Client: My target is phage tail assembly chaperone G from Listeria. What is the site like, and how does my 70-residue minibinder meet it?

Target: MIKIHLTNPKTGKKETFTQDYIKARYVRDGLKLNAEMTKEESDNLLVLEKGIDFIVTVMDNPKVTEDTILDGISNEEIWPLIGTVLRGVVYGQDEDESQEAGKQ

Starting binder: SELEYVEFIARQVAERYGASPEQAEEAVREARDIVEEFRRTHSPAEVEAQLFRLALEIVKLLRRRLRASQ

Backbone model:
Amino acid sequence: MIKIHLTNPKTGKKETFTQDYIKARYVRDGLKLNAEMTKEESDNLLVLEKGIDFIVTVMDNPKVTEDTILDGISNEEIWPLIGTVLRGVVYGQDEDESQEAGKQ
Amino acid sequence: SELEYVEFIARQVAERYGASPEQAEEAVREARDIVEEFRRTHSPAEVEAQLFRLALEIVKLLRRRLRASQ
């Protein structure tokens, strides 16, 4: 499950959006984002734009758009948001955890 | 893991620059050291939240160093 919080610019309230089903195409898209950030020609703007597009794609929700993300999150929180979604998609369903070897 | 993520990123950067095995291991070690230092001063939740930002800074640092060695 991927969960994000955006501040609604009209009401000032935080709204929560969830994606419960992570399609394999989202994992591929996340790996592509990792590859994009390591390219020689990449810069923060390019990574930001591709990161936001990744969130929009993964959330698959008409209220989660480039504009609602850009207007609904602070400059200090945008990189954590991208990172949380990326890691949650690519690594958050990690079946190789040692949980089976012991009790929680 | 967080360390595995930044180590993977560092290897990708080194690979794009055609780095020698020694240069690649130095890049990996430097990336690991950065995250480990951040861990000493921040909670696990903060480390997870900031990992992507740290990875971006690591990429920029490594590109600068690898370009200088060419």

Consultant: The site is mostly helical, with a loop along one edge. The binder's first helix lies against target Asn34 and Thr38. Its third helix covers a hydrophobic patch around target Met37, Val47 and Trp79 and reaches the loop at Lys39 to Ser42. Every structure and outcome here reflects a computed view of the interface, with no laboratory measurement behind it.

Client: The first round is V13Y+L56I. What do the original residues touch, and what happens?

Consultant: Val13 rests on target Thr38, and Leu56 on target Met37, Val47 and Trp79. Predicted binding is far weaker, and no reliable pose emerges. Tyrosine's bulk or isoleucine's branching near the backbone could spoil the fit.

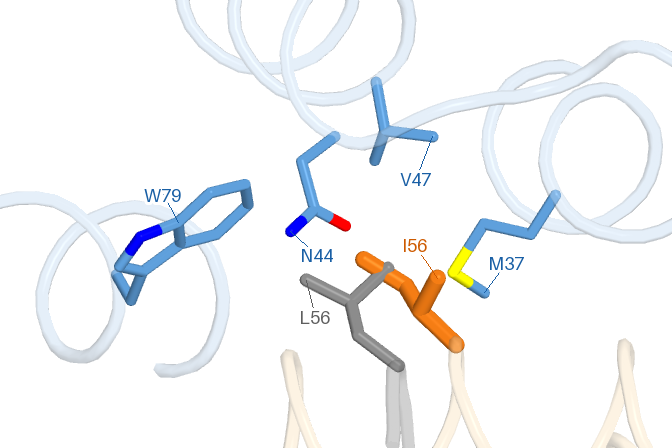
L56I beside target Met37, Asn44, Val47 and Trp79, with the old side chain gray, the new one orange and the target blue. These views use one predicted model apiece and draw its polar contacts as dashes; the text follows the consensus of the predictions, so the two can differ.

Client: And I9D+F52R?

Consultant: Ile9 contacts target Asn34, Met37 and Thr38, while Phe52 nestles among target Met37, Val47, Trp79, Ile82, Gly83 and Leu86. The variant is a far poorer predicted binder and cannot be placed confidently. Both replacements bring charge to largely nonpolar surroundings, which is probably costly.

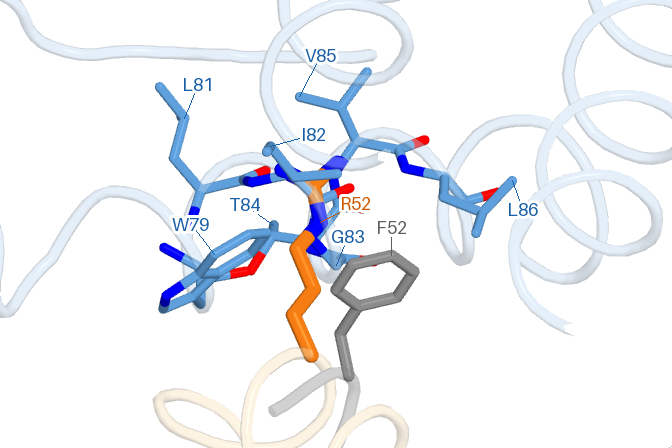
F52R, overlaid on the earlier pose, with target residues including Trp79, Ile82, Gly83 and Leu86.

Client: What about E2I+R16F, in the first helix?

Consultant: Glu2 grazes target Arg87. Arg16 hydrogen-bonds to target Ala35 and Thr38 and leans on Lys39. The pair is inferior by the score, with an uncertain pose. Phenylalanine cannot supply those hydrogen bonds, though either replacement could be responsible.

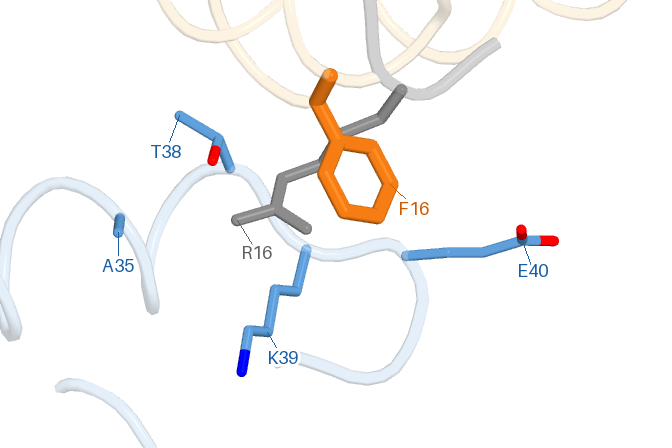
R16F near target Ala35, Thr38, Lys39 and Glu40.

Client: How does R16N+R63K fare?

Consultant: Arg16 makes the bonds just described, and Arg63 bonds to the target loop's backbone at Lys39, Glu40 and Ser42, plus the Ser42 side chain. Predicted binding is stronger, making this the running best. Asn16 bonds to both backbone and side chain of target Thr38. Lys63 keeps the bonds to target Lys39 and Ser42 and lies against Glu40. Smaller donors may fit this edge more comfortably, but the credit cannot be divided.

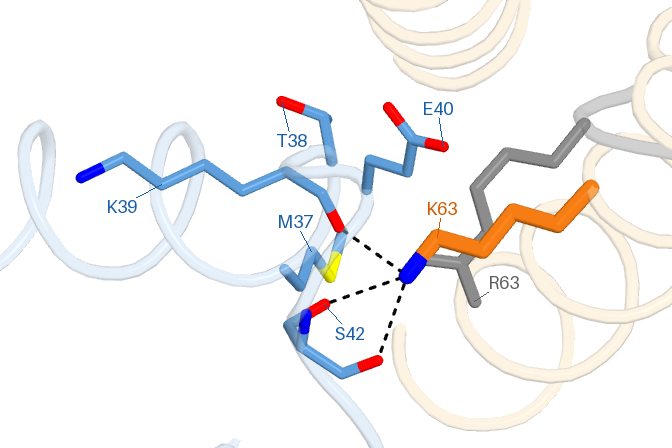
R63K with target Met37, Thr38, Lys39, Glu40 and Ser42.

Client: What comes of Y5F+S69A?

Consultant: Tyr5 rests against target Asn34 and hydrogen-bonds to it; Ser69 has no lasting contact. This is predicted to weaken binding greatly. Phe5 sits against target Leu86, Arg87 and Tyr91, while binder Phe8 meets target Asn34. The missing tyrosine hydroxyl is the likely cause.

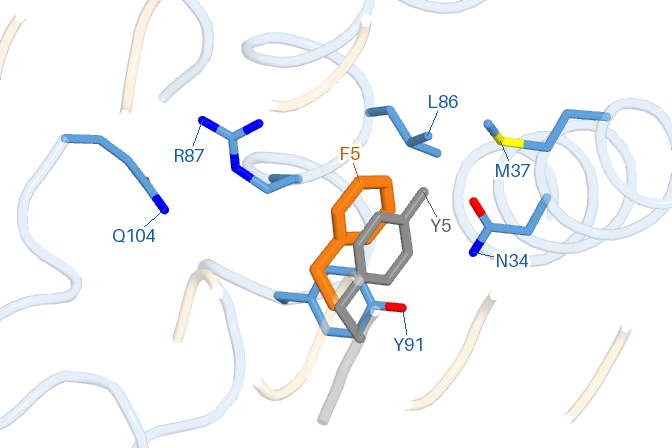
Y5F among target residues including Asn34, Leu86, Arg87 and Tyr91.

Client: And V59L+R67N, in the third helix?

Consultant: Val59 brushes target Met37, and Arg67 bonds to the backbone of target Glu40. The result is far inferior by the score. Leu59 and binder Lys63 both engage target Met37 and Thr38, but binder Ile9 loses Met37, and Asn67 scarcely reaches Glu40. The larger leucine may displace its neighbours, so added contacts need not help.

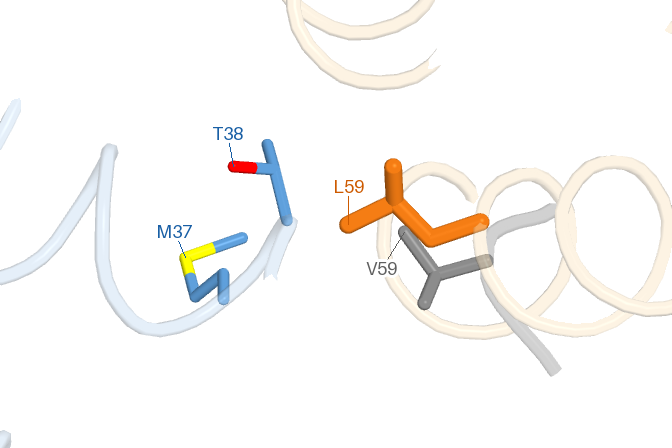
V59L beside target Met37 and Thr38.

Client: What does A55Y do?

Consultant: Ala55 only just reaches target Met37. With tyrosine there, predicted binding is much weaker and no dependable pose remains. Between binder Phe52 and Leu56, there is probably too little room for another ring.

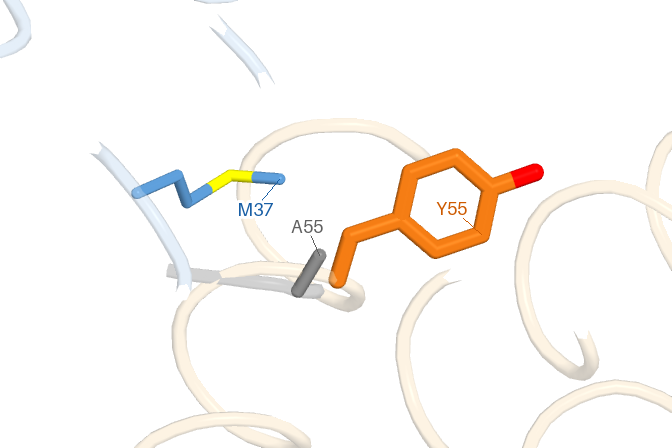
A55Y next to target Met37.

Client: How about R32F+E48D?

Consultant: Arg32, in the second helix, has no regular target partner; Glu48 makes a backbone hydrogen bond with target Arg87. This is a better predicted binder, and both replacements are carried forward. Asp48 forms a salt bridge with Arg87, while Phe32 stays out of the interface. The shorter acid plausibly positions its charge better, although the pair does not isolate that effect.

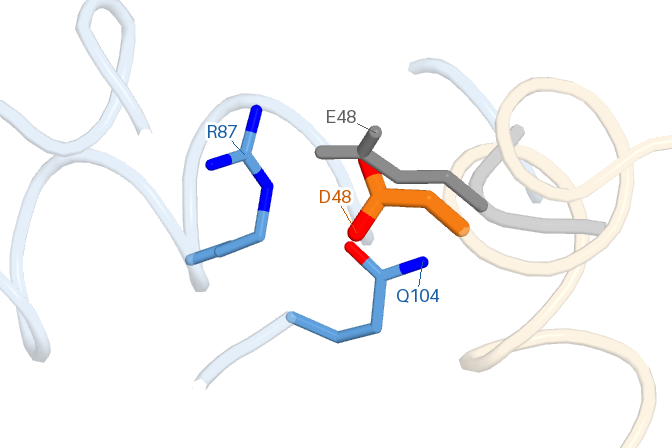
E48D with target Arg87 and Gln104.

Client: What happens with Q50M+F52V?

Consultant: Gln50 skims target Pro80, and Phe52 spans the hydrophobic patch. Predicted binding becomes far weaker, leaving the pose unresolved. Valine is nonpolar but probably too small to cover the surface that the ring does.

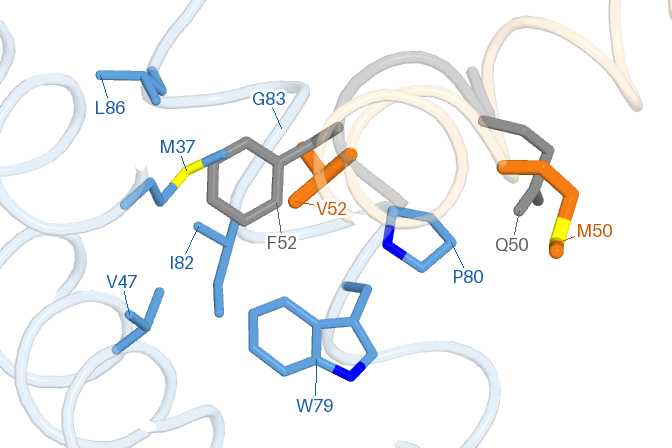
F52V and Q50M with target residues including Met37, Trp79, Pro80 and Leu86.

Client: And Y5H+Q50I?

Consultant: Tyr5 bonds to target Asn34, while Gln50 is at the fringe of target Pro80. The variant is a much poorer predicted binder, without a trustworthy pose. Histidine can hydrogen-bond but may lack tyrosine's reach; Ile50 could also contribute.

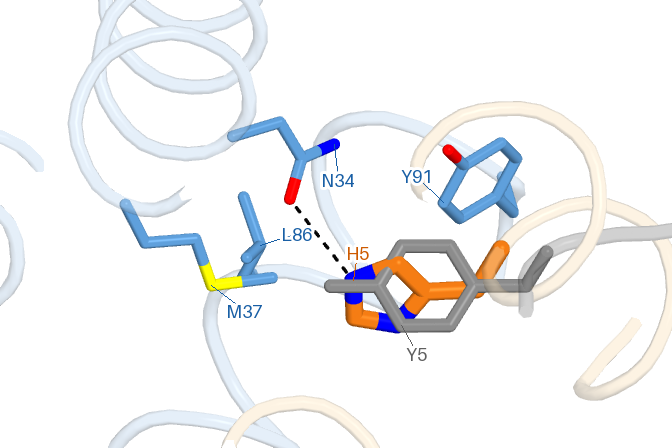
Y5H near target Asn34, Met37, Leu86 and Tyr91.

Client: What of Y5M+L56E?

Consultant: These replace the partner of target Asn34 and the leucine against target Met37, Val47 and Trp79. By the score the design is far inferior, and its placement is uncertain. Methionine has no hydroxyl, and glutamate brings charge to the hydrophobic patch, so either could be to blame.

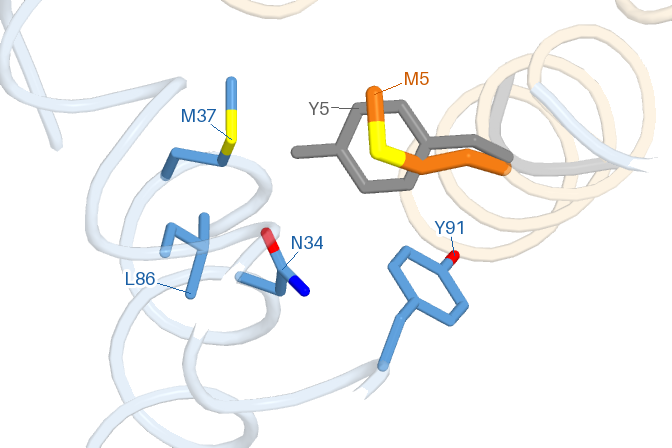
Y5M, superimposed on the earlier pose, with target Asn34, Met37, Leu86 and Tyr91.

Client: How does the round with Y17N+D48A go?

Consultant: Tyr17 lies against target Glu40, and Asp48 pairs with target Arg87. Predicted binding is weaker. Asn17 has no stable contact, and Ala48 makes only a backbone bond with Arg87. Losing the ring's packing, the salt bridge or both could explain it.

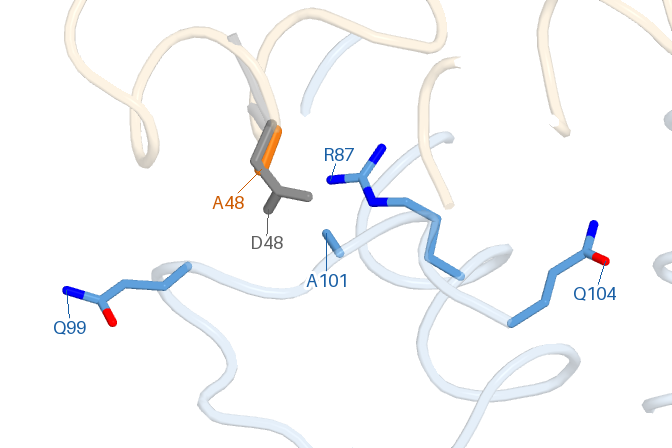
D48A with target Arg87, Gln99, Ala101 and Gln104.

Client: And R53Q alone?

Consultant: Arg53 lies on target Trp79. The replacement is predicted to weaken binding. Gln53 still touches that ring, so the contacts offer no clear explanation, though a positive charge may suit an aromatic neighbour better.

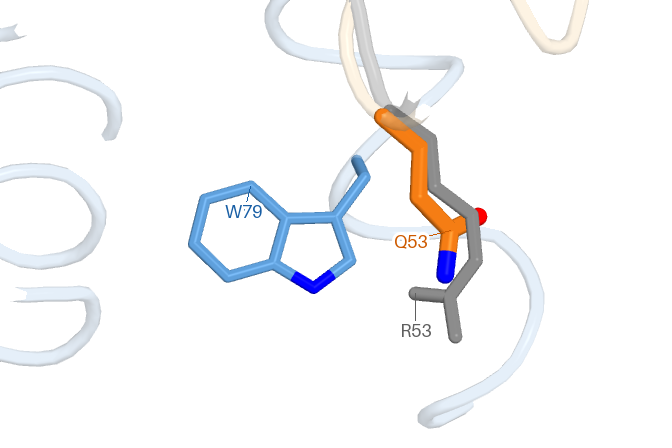
R53Q beside target Trp79.

Client: What about Q12T+L56F?

Consultant: Gln12 touches target Thr38, and Leu56 sits among target Met37, Val47 and Trp79. This is a far poorer predicted binder, with no convincing pose. Isoleucine, glutamate and phenylalanine at 56 all accompany large losses, suggesting that leucine's shape matters, but each comes with a second replacement.

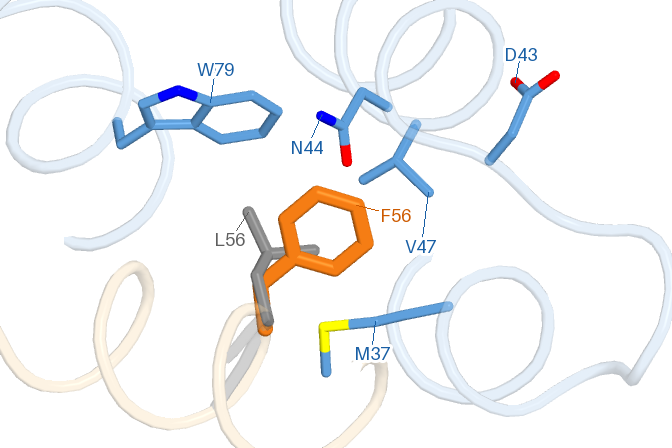
L56F with target Met37, Asp43, Asn44, Val47 and Trp79.

Client: What does Y5F do by itself?

Consultant: It removes only the hydroxyl from the side chain that bonds to target Asn34. Predicted binding is far weaker. Phe5 touches target Asn34 and Tyr91 without that bond. Elsewhere, binder Val59 loses target Met37, and Lys63 takes over from Arg67 at the target's Glu40 backbone. The hydroxyl probably helps hold the binder in register.

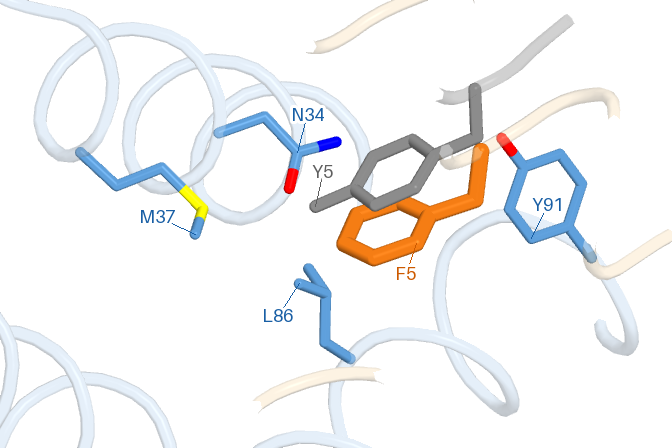
Y5F beside target Asn34, Met37, Leu86 and Tyr91.

Client: And Y5F+A49Y?

Consultant: Tyr5 again starts bonded to target Asn34, and Ala49 lightly touches target Pro80. The pair is inferior to the running best by the score, though less so than Y5F alone. Phe5 meets target Leu86 and Tyr91, Tyr49 covers target Pro80, and binder Leu51 reaches target Arg87. The added packing may partly offset the lost bond.

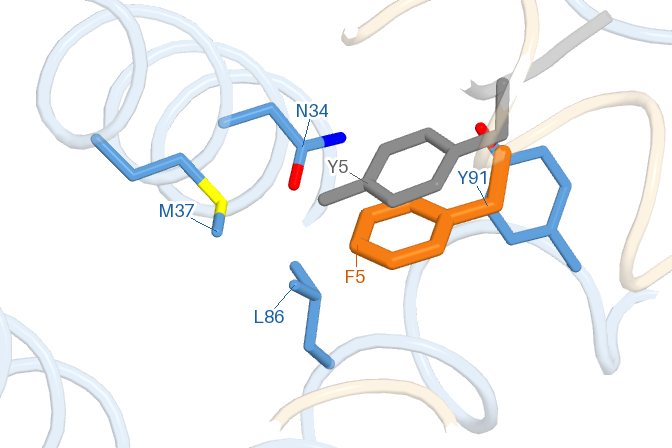
Y5F with target Asn34, Met37, Leu86 and Tyr91.

Client: How does R67K compare?

Consultant: Arg67, near the binder's end, bonds to the backbone of target Glu40. Predicted binding is essentially unchanged, and the running best stays. Lys67 makes no persistent contact, suggesting that this bond contributes little.

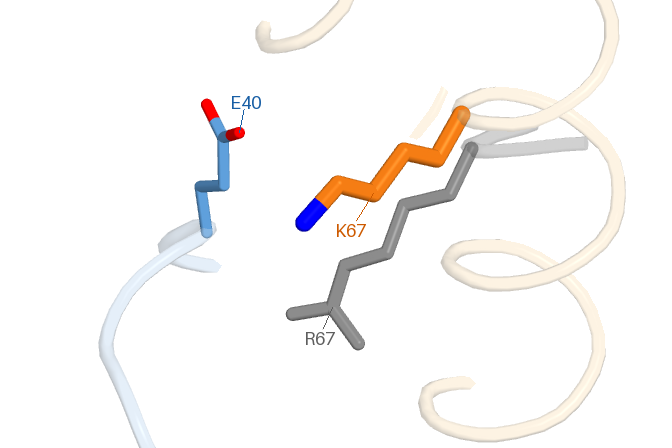
R67K near target Glu40.

Client: And E36Y+R67K?

Consultant: Glu36, in the second helix, has no consistent target contact, while Arg67 has its bond to target Glu40. The variant is about equal by the score and is not kept. Neither new residue engages the target steadily, which fits both positions being peripheral.

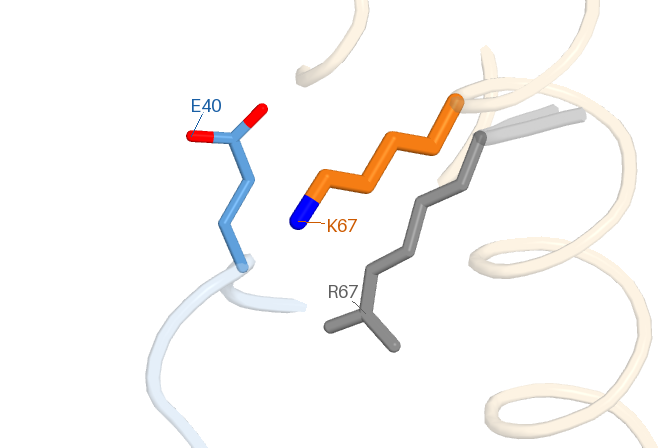
R67K alongside target Glu40.

Client: What happens with K60N?

Consultant: Lys60, in the third helix, hardly reaches target Asn44. The replacement is predicted to strengthen binding and joins the running best. Asn60 hydrogen-bonds to Asn44, and binder Leu56 now touches that residue too, although Lys63 stops resting on target Glu40. The short amide seems well matched to a nearby amide partner.

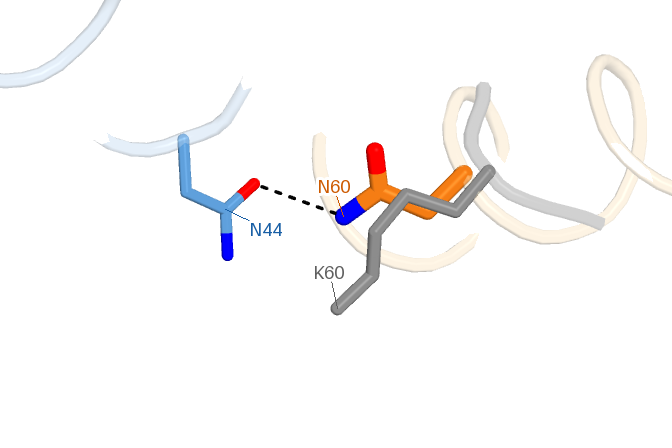
K60N beside target Asn44.

Client: Which design is best overall?

Consultant: The one carrying R16N+R32F+E48D+K60N+R63K. It is a far better predicted binder than the start, with a confidently modelled interface.

Its sequence: SELEYVEFIARQVAENYGASPEQAEEAVREAFDIVEEFRRTHSPAEVDAQLFRLALEIVNLLKRRLRASQ

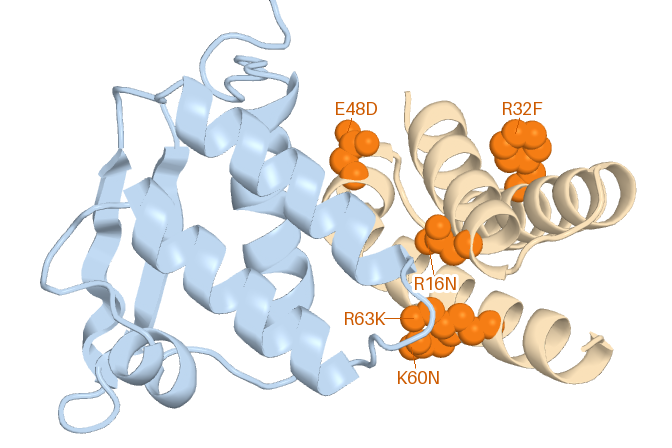
The final complex, with the target pale blue, the binder pale orange and side chains that differ from the start as orange spheres.

Client: So what does this target want from a binder?

Consultant: The predictions favor a closely fitted nonpolar centre: a large aromatic at binder position 52 and leucine at 56 against target Met37, Val47 and Trp79, flanked by binder Ile9, Val13, a small Ala55 and Val59. Single replacements support tyrosine at 5, for its hydroxyl's bond to target Asn34, arginine at 53 on target Trp79, and asparagine at 60 for target Asn44.

Paired replacements suggest, less firmly, a short hydrogen-bonding residue at 16 for target Thr38, tyrosine at 17 and lysine at 63 for the target loop, and aspartate at 48 for target Arg87. Binder positions 36 and 67 appear to tolerate some change. The predictions disfavor putting charge into the hydrophobic centre, shrinking Phe52, adding bulk at 55, 56 or 59, and removing the hydroxyl of Tyr5.